The target was PTS sugar transporter subunit IIA from Actinomycetes, with the sequence: MSESLSRELIRKELVQIDVEVEDQREYFDRTTDQLVKLGYARPSLKEAIVEREIKYPTALPTKPVPIAIPHSDIEHIIHPFIAVSRFASPIGWHEMGNPSSILQIKYAFMLGFNEKQGHVKLLQVLLKNFGRDGFIEGLRNAKTADELYEACIALDGLK

The starting design, a 78-residue minibinder, had the sequence: MSEEEEEEEFRKYFQRLRDKVEEKGVEDDERFFRLIETVMRMAEYGGSAEDMLELLELLVEVSGGDEEFLEIVRAVRQ

Computed backbone of the complex, before any changes:
Amino acid sequence: MSESLSRELIRKELVQIDVEVEDQREYFDRTTDQLVKLGYARPSLKEAIVEREIKYPTALPTKPVPIAIPHSDIEHIIHPFIAVSRFASPIGWHEMGNPSSILQIKYAFMLGFNEKQGHVKLLQVLLKNFGRDGFIEGLRNAKTADELYEACIALDGLK
Amino acid sequence: MSEEEEEEEFRKYFQRLRDKVEEKGVEDDERFFRLIETVMRMAEYGGSAEDMLELLELLVEVSGGDEEFLEIVRAVRQ
Repeated sequence: MSESLSRELIRKELVQIDVEVEDQREYFDRTTDQLVKLGYARPSLKEAIVEREIKYPTALPTKPVPIAIPHSDIEHIIHPFIAVSRFASPIGWHEMGNPSSILQIKYAFMLGFNEKQGHVKLLQVLLKNFGRDGFIEGLRNAKTADELYEACIALDGLK
Repeated sequence: MSEEEEEEEFRKYFQRLRDKVEEKGVEDDERFFRLIETVMRMAEYGGSAEDMLELLELLVEVSGGDEEFLEIVRAVRQ
């Protein structure tokens, strides 16, 4: 339990800057393939996360740009992670709790939880930061993947 | 706490939320209930009812800060 809210969940090797994809499905395909190749997730993640996103969309109308928090059930995850992607051009994503609305998201934070305990607290920490003035705007200052990673691990409430 | 006791606790809070929505005559109540379902799926019943209510409040705030929804969630949390 000592590292359940750890900065280690944000994996430096899973931070991508200025990702060029045509749509949400291409993002899911490429990101889940990478996760499986690196040993974070089982091959079953690809179809599971797409199916879950269709049923329970994850885009949030954060300021100054919208973001998304795609995730799946715990059985598809081998090692817990947060995979951060900044898109070169925003892509369409249905809004959480409002599926008729499509937001043009700039960032995706794919969440991989492999245990039930502790992840509600992590979600609370993430949402508090997403709602904090200036957090999302501050991410745009990153010019490299390393800089984006550093901005993300500065989340208030991570230890 | 047994699974049945956890379900009963969640049902109490959701009923109070539903009662408040009806009492205030909140427009777009379908969106509010979809956010509640989303919280249940994100947590998969791995947290306490209070943790779920806090998560719901945060989602409402991030999702545009609908003042009527915020008032309802905060009233139930008291």

The site on the target combined the nonpolar residues L60, M96, V120, L123 and L127 with polar and charged ones, including R52, Y56, D73, E95, K121, Q124 and K128. The binder met it with helices 2 and 3 and their connecting loop. All structures and binding outcomes described here were computed, and none was measured experimentally. Each mutant was made from the current lead, initially the starting design.

The first mutant, A43V+L55E, altered a helix 2 alanine that shared a backbone hydrogen bond with target H119, and a helix 3 leucine lying against target L123 and Q124. Its predicted binding strength was lower than that of the current lead. V43 touched target V120, while E55 kept only Q124. Placing a carboxylate beside a nonpolar surface was a plausible cost.

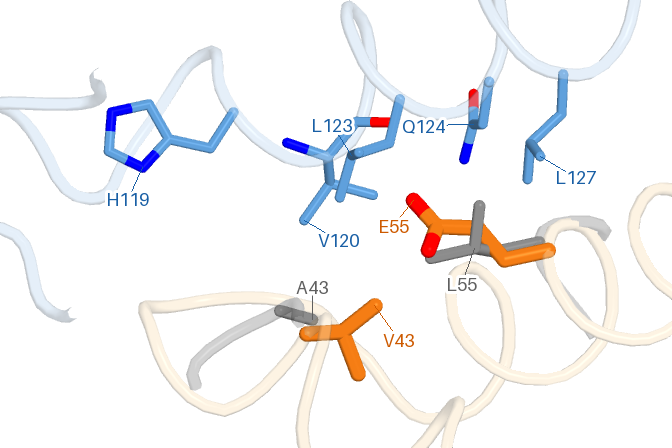
A43V+L55E near target H119, V120, L123 and Q124, with old side chains gray, new ones orange and target residues blue. Throughout, dashed lines are the polar contacts of just the one model drawn; the text counts only contacts that most of the models share.

R31N+R34Q+L58M replaced two helix 2 arginines, R31 salt-bridged to target E95 and R34 resting on target G97 and P99, along with a helix 3 leucine contacting target Q124, L127 and K128. Under these substitutions, modelled binding was worse. The binder adopted a different pose, with N31 at target T62, K63 and L127, Q34 at P61, and M58 at V120 and Q124. The arginines may have helped fix the original orientation.

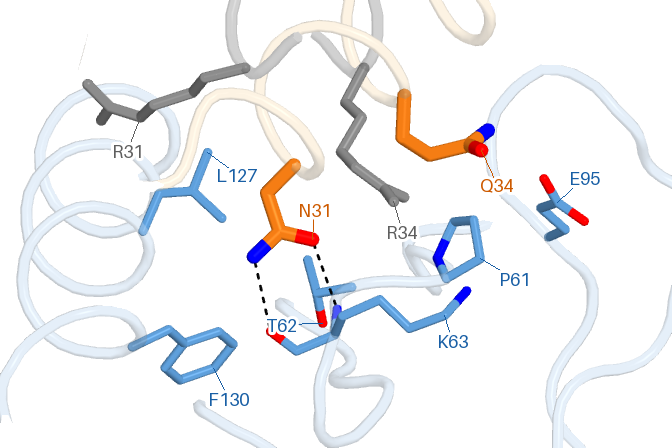
R31N and R34Q near target P61, T62, K63 and E95, with the old binder superimposed on the new pose.

R31E+D51N+L55A changed the salt-bridge partners of target E95 and K121, and the leucine against target L123 and Q124. It was flagged as probably far looser than the current lead. E31 faced the like charge of target E95, N51 kept a backbone hydrogen bond to Q124 without the salt bridge, and A55 only grazed the target. Repulsion and lost packing probably acted together.

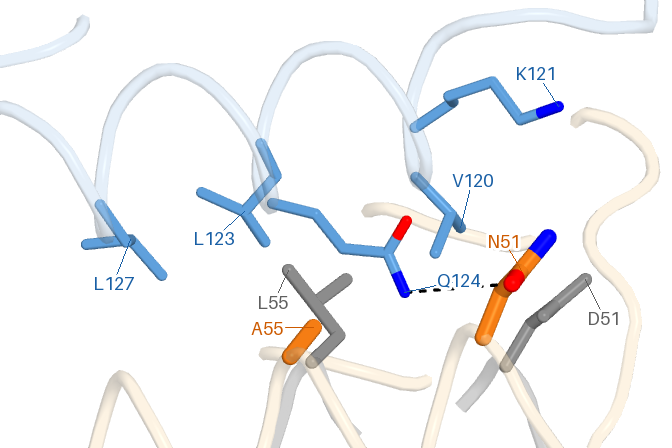
D51N and L55A near target K121, L123 and Q124.

In M42T+E44W+D51A, the original helix 2 methionine had touched target H71, H119 and L123, the loop glutamate had sat near target D73, and the helix 3 aspartate had paired with target K121. Computed binding strength fell far below that of the current lead. The binder could not be placed reliably, so no new contacts could be interpreted.

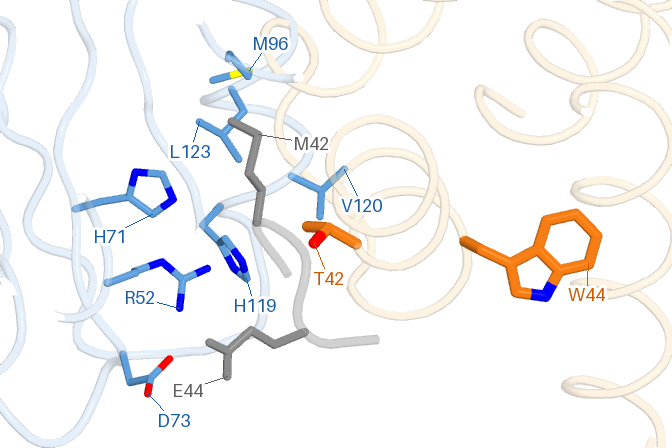
M42T and E44W near target H71, D73 and L123, with the mutant superimposed on the earlier pose.

E54L+V62A lay in helix 3, where E54 touched target Q124 and formed a salt bridge with K128, and V62 touched target L60. With this pair, predicted binding was better, and the mutant became the current lead. L54 and A62 kept the contacts with target Q124 and L60, although the salt bridge was gone. The contacts did not explain the gain, but an exposed ion pair may have contributed little.

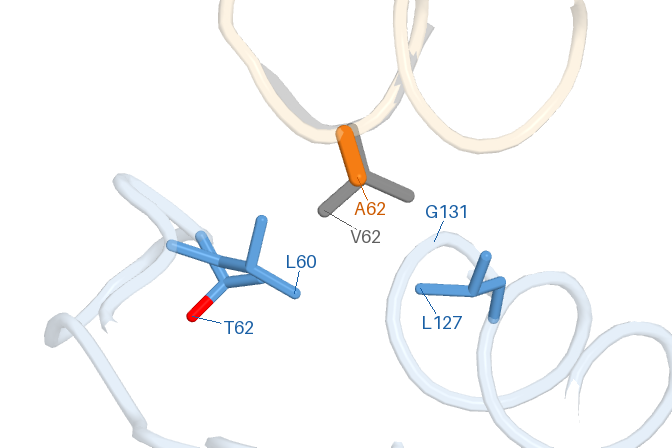
V62A near target L60, T62 and L127.

T38V+R41D+E44K altered a helix 2 threonine on target M96, an arginine hydrogen-bonded to target R52 and Y56, and the glutamate near target D73. It was predicted to bind more tightly than the current lead, which it replaced. V38 stayed on target M96, while D41 formed a salt bridge with R52, and K44 another with D73. Binder Y45 also gained hydrogen bonds to target D73 and the I74 backbone. Turning like-charge neighbours into complementary pairs was the likeliest reason, although no substitution was tested alone.

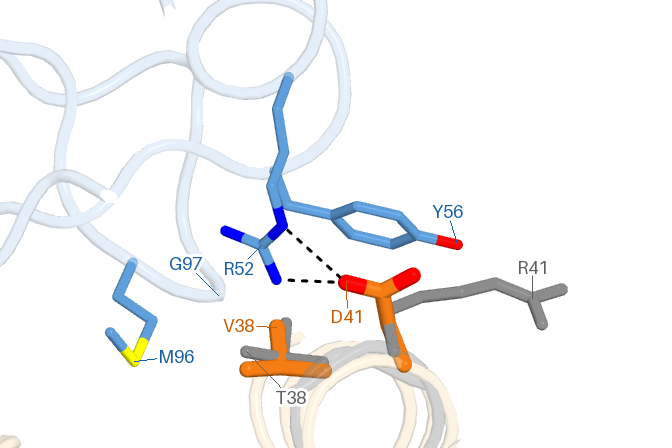
T38V and R41D near target R52, Y56 and M96.

M52I+L59M changed two helix 3 residues, of which M52 had no stable target contact and L59 lay against target M96 and L127. Predicted binding strength seemed level with the current lead, which was retained. I52 likewise made no lasting contact and M59 kept both partners, suggesting that a similar nonpolar side chain could serve there.

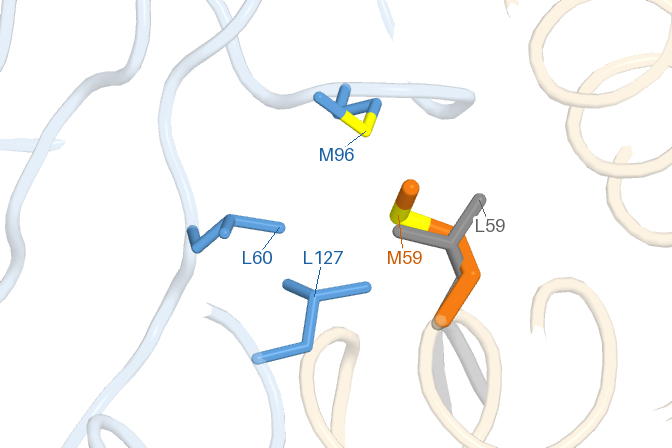
L59M near target L60, M96 and L127.

L54D+L59M combined the same substitution over target M96 and L127 with replacement of the leucine on target Q124. Under this combination, modelled binding was worse. D54 scarcely reached target Q124, M59 kept only M96, and binder Y45 changed partners. Since L59M had been tolerated before, the short, charged aspartate was the more likely cause.

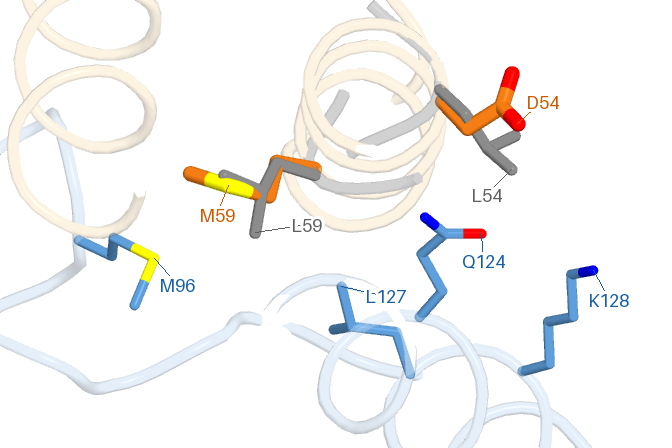
L54D+L59M near target M96, Q124, L127 and K128.

E3L+E37F replaced glutamates in helices 1 and 2 that only brushed target K116 and Y56, respectively. Its expected binding was about the same as that of the current lead, which stayed in place. L3 made no persistent contact and F37 still only brushed target Y56, so the added nonpolar surface apparently went unused.

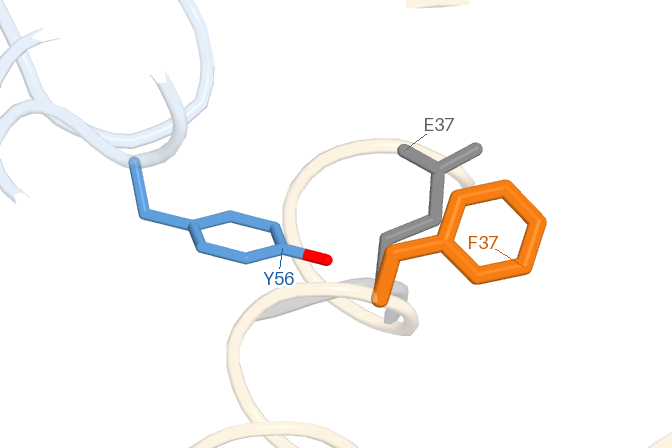
E37F beside target Y56.

M42R+L58F+S63T changed the methionine now lying on target M96 and L123, the leucine on target Q124, L127 and K128, and a helix 3 serine skimming target L60, P61 and M96. Predicted binding strength was far lower than for the current lead. R42 formed a salt bridge with target D73 but left M96 and approached the positive R52. F58 lost target K128, T63 remained marginal, and binder D51 lost its salt bridge. A charge at position 42 may have cost more than its ion pair returned.

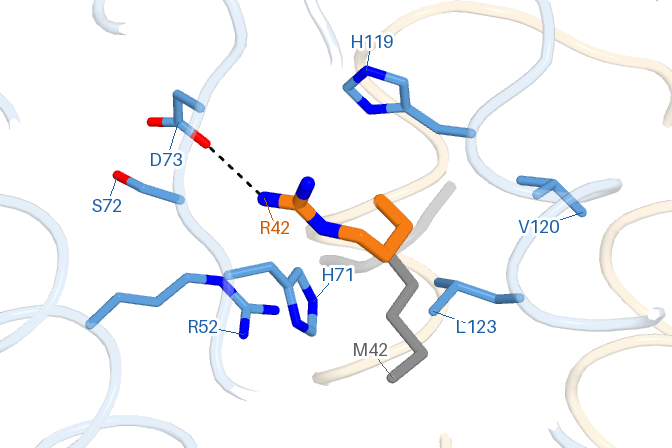
M42R near target R52, H71, D73 and L123.

L35Y+A43R+L58A altered a helix 2 leucine on target M96 and G97, an alanine just reaching target V120, and the leucine spanning target Q124, L127 and K128. Here computed binding was worse. Y35 added target L60, but R43 found no steady partner and A58 lost Q124. Reduced packing at position 58 may have outweighed any benefit of the tyrosine.

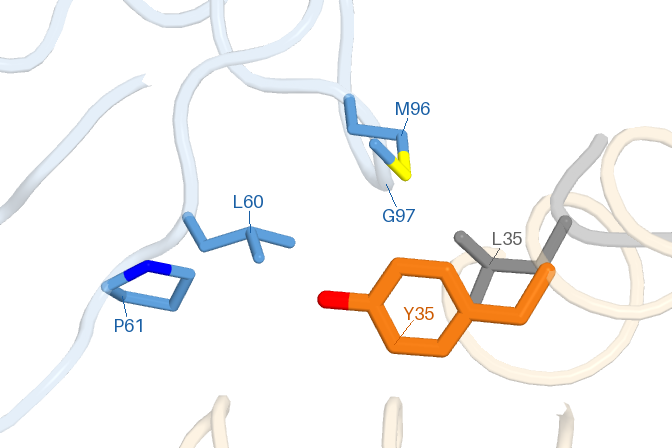
L35Y near target L60, M96 and G97.

A43G+D51W+L54Q replaced that alanine near target V120, the aspartate paired with target K121, and the leucine on target Q124. The prediction marked it as probably far looser than the current lead. G43 made no stable contact, W51 lay on target V120 and Q124 without a salt bridge, and Q54 hardly touched Q124. Aromatic bulk seemed a poor exchange for the charge pair.

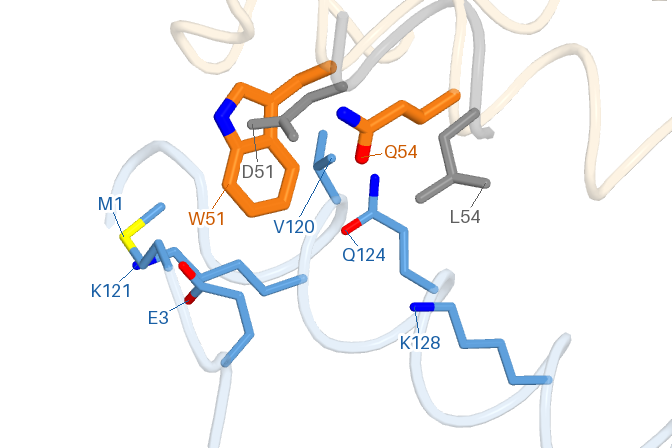
D51W and L54Q near target V120, K121 and Q124.

In R34F+E37V+L58A, the arginine had rested on target G97 and P99, the glutamate had grazed target Y56, and the leucine had touched target Q124, L127 and K128. Modelled binding strength was far below that of the current lead. F34 kept the arginine's partners and V37 settled against target Y56, but A58 retained only L127, and binder D51 lost its salt bridge. Shortening L58 may again have loosened helix 3.

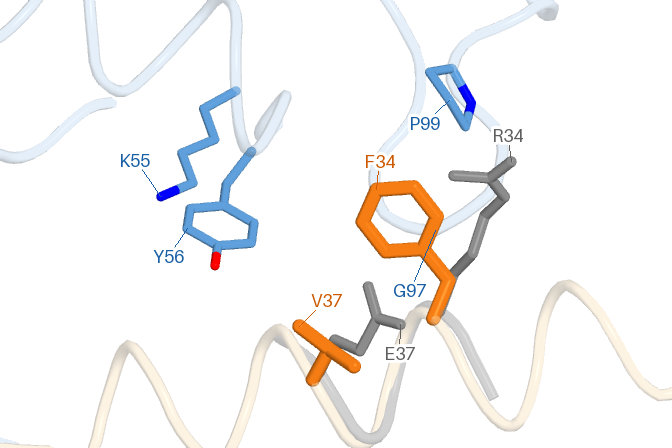
R34F and E37V near target Y56, G97 and P99.

R31S+M42A+D51H removed the salt-bridge partners of target E95 and K121, together with the methionine on target M96 and L123. With these substitutions, predicted binding was far worse. No dependable pose emerged, perhaps because charge pairing and nonpolar packing were lost at once.

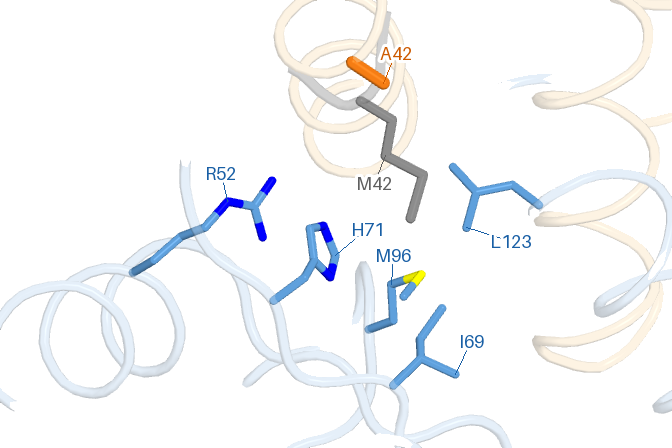
M42A near target H71, M96 and L123.

D51T+L55A altered the aspartate paired with target K121 and the leucine on target L123. It was expected to bind far more loosely than the current lead. T51 touched target V120 and kept the backbone hydrogen bond to Q124 but lacked the salt bridge, while A55 made only glancing contacts. A new salt bridge between binder E3 and target K116 apparently did not compensate.

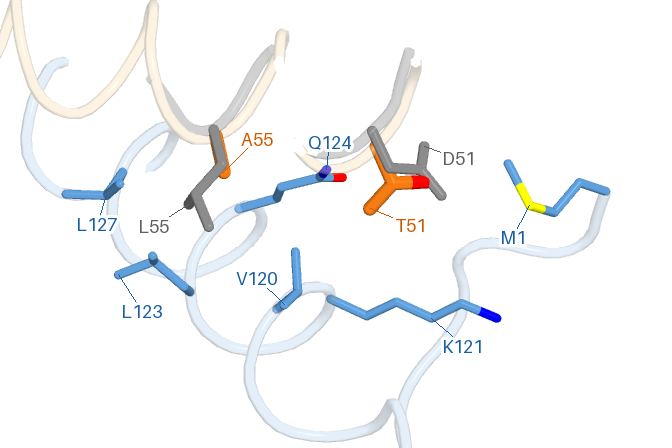
D51T+L55A near target V120, K121, L123 and Q124.

M42V+D51W+L54Y replaced the methionine on target M96 and L123, the partner of target K121, and the leucine on target Q124. Its computed binding strength was far lower than that of the current lead. V42 contacted target H119, V120 and L123 but not M96, W51 kept only the backbone hydrogen bond, and Y54 stayed on Q124. Shorter reach at position 42 and the missing charge at 51 were plausible causes.

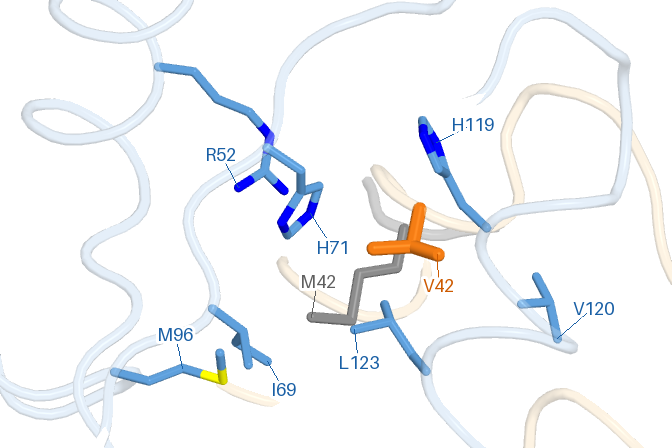
M42V near target M96, H119, V120 and L123.

The best design overall was therefore T38V+R41D+E44K+E54L+V62A, which had a confidently modelled interface and was predicted to bind better than the starting design. Its sequence was: MSEEEEEEEFRKYFQRLRDKVEEKGVEDDERFFRLIEVVMDMAKYGGSAEDMLLLLELLVEASGGDEEFLEIVRAVRQ

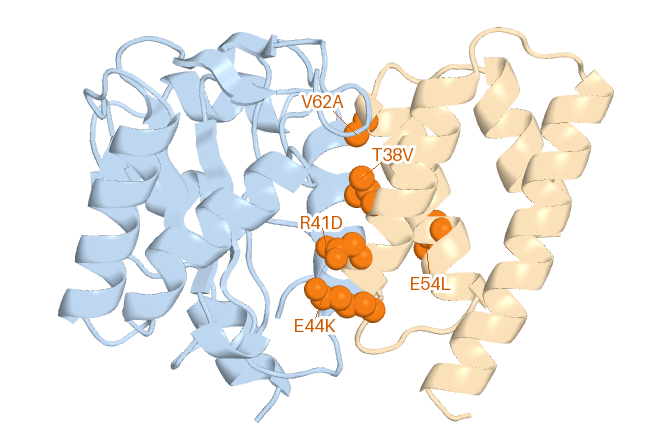
The final complex, with the target pale blue, the binder pale orange and side chains that differ from the start as orange spheres.

Taken together, the predictions favored a nonpolar centre flanked by complementary charges. Binder L35, V38, M42, L55, L58 and L59 covered target M96, L123 and L127, with methionine also tolerated at 59, while L54 lay on target Q124 and a small alanine at 62 sufficed against L60. Around this centre, the favored pattern was positive side chains at binder 31 and 44, facing target E95 and D73, and negative ones at binder 41 and 51, facing target R52 and K121. Binder R34 on target G97 and P99, and Y45 at target D73 and I74, completed the interface. Every mutant that altered binder R31, R34, M42, A43, D51, L55 or L58 was predicted to bind worse, although these substitutions always came in combinations and their separate costs remained uncertain. The predictions thus argued against shortening or charging the central nonpolar side chains, giving up the aspartate at 51, or setting like charges face to face, and showed no reward for added hydrophobicity at peripheral binder positions 3 and 37.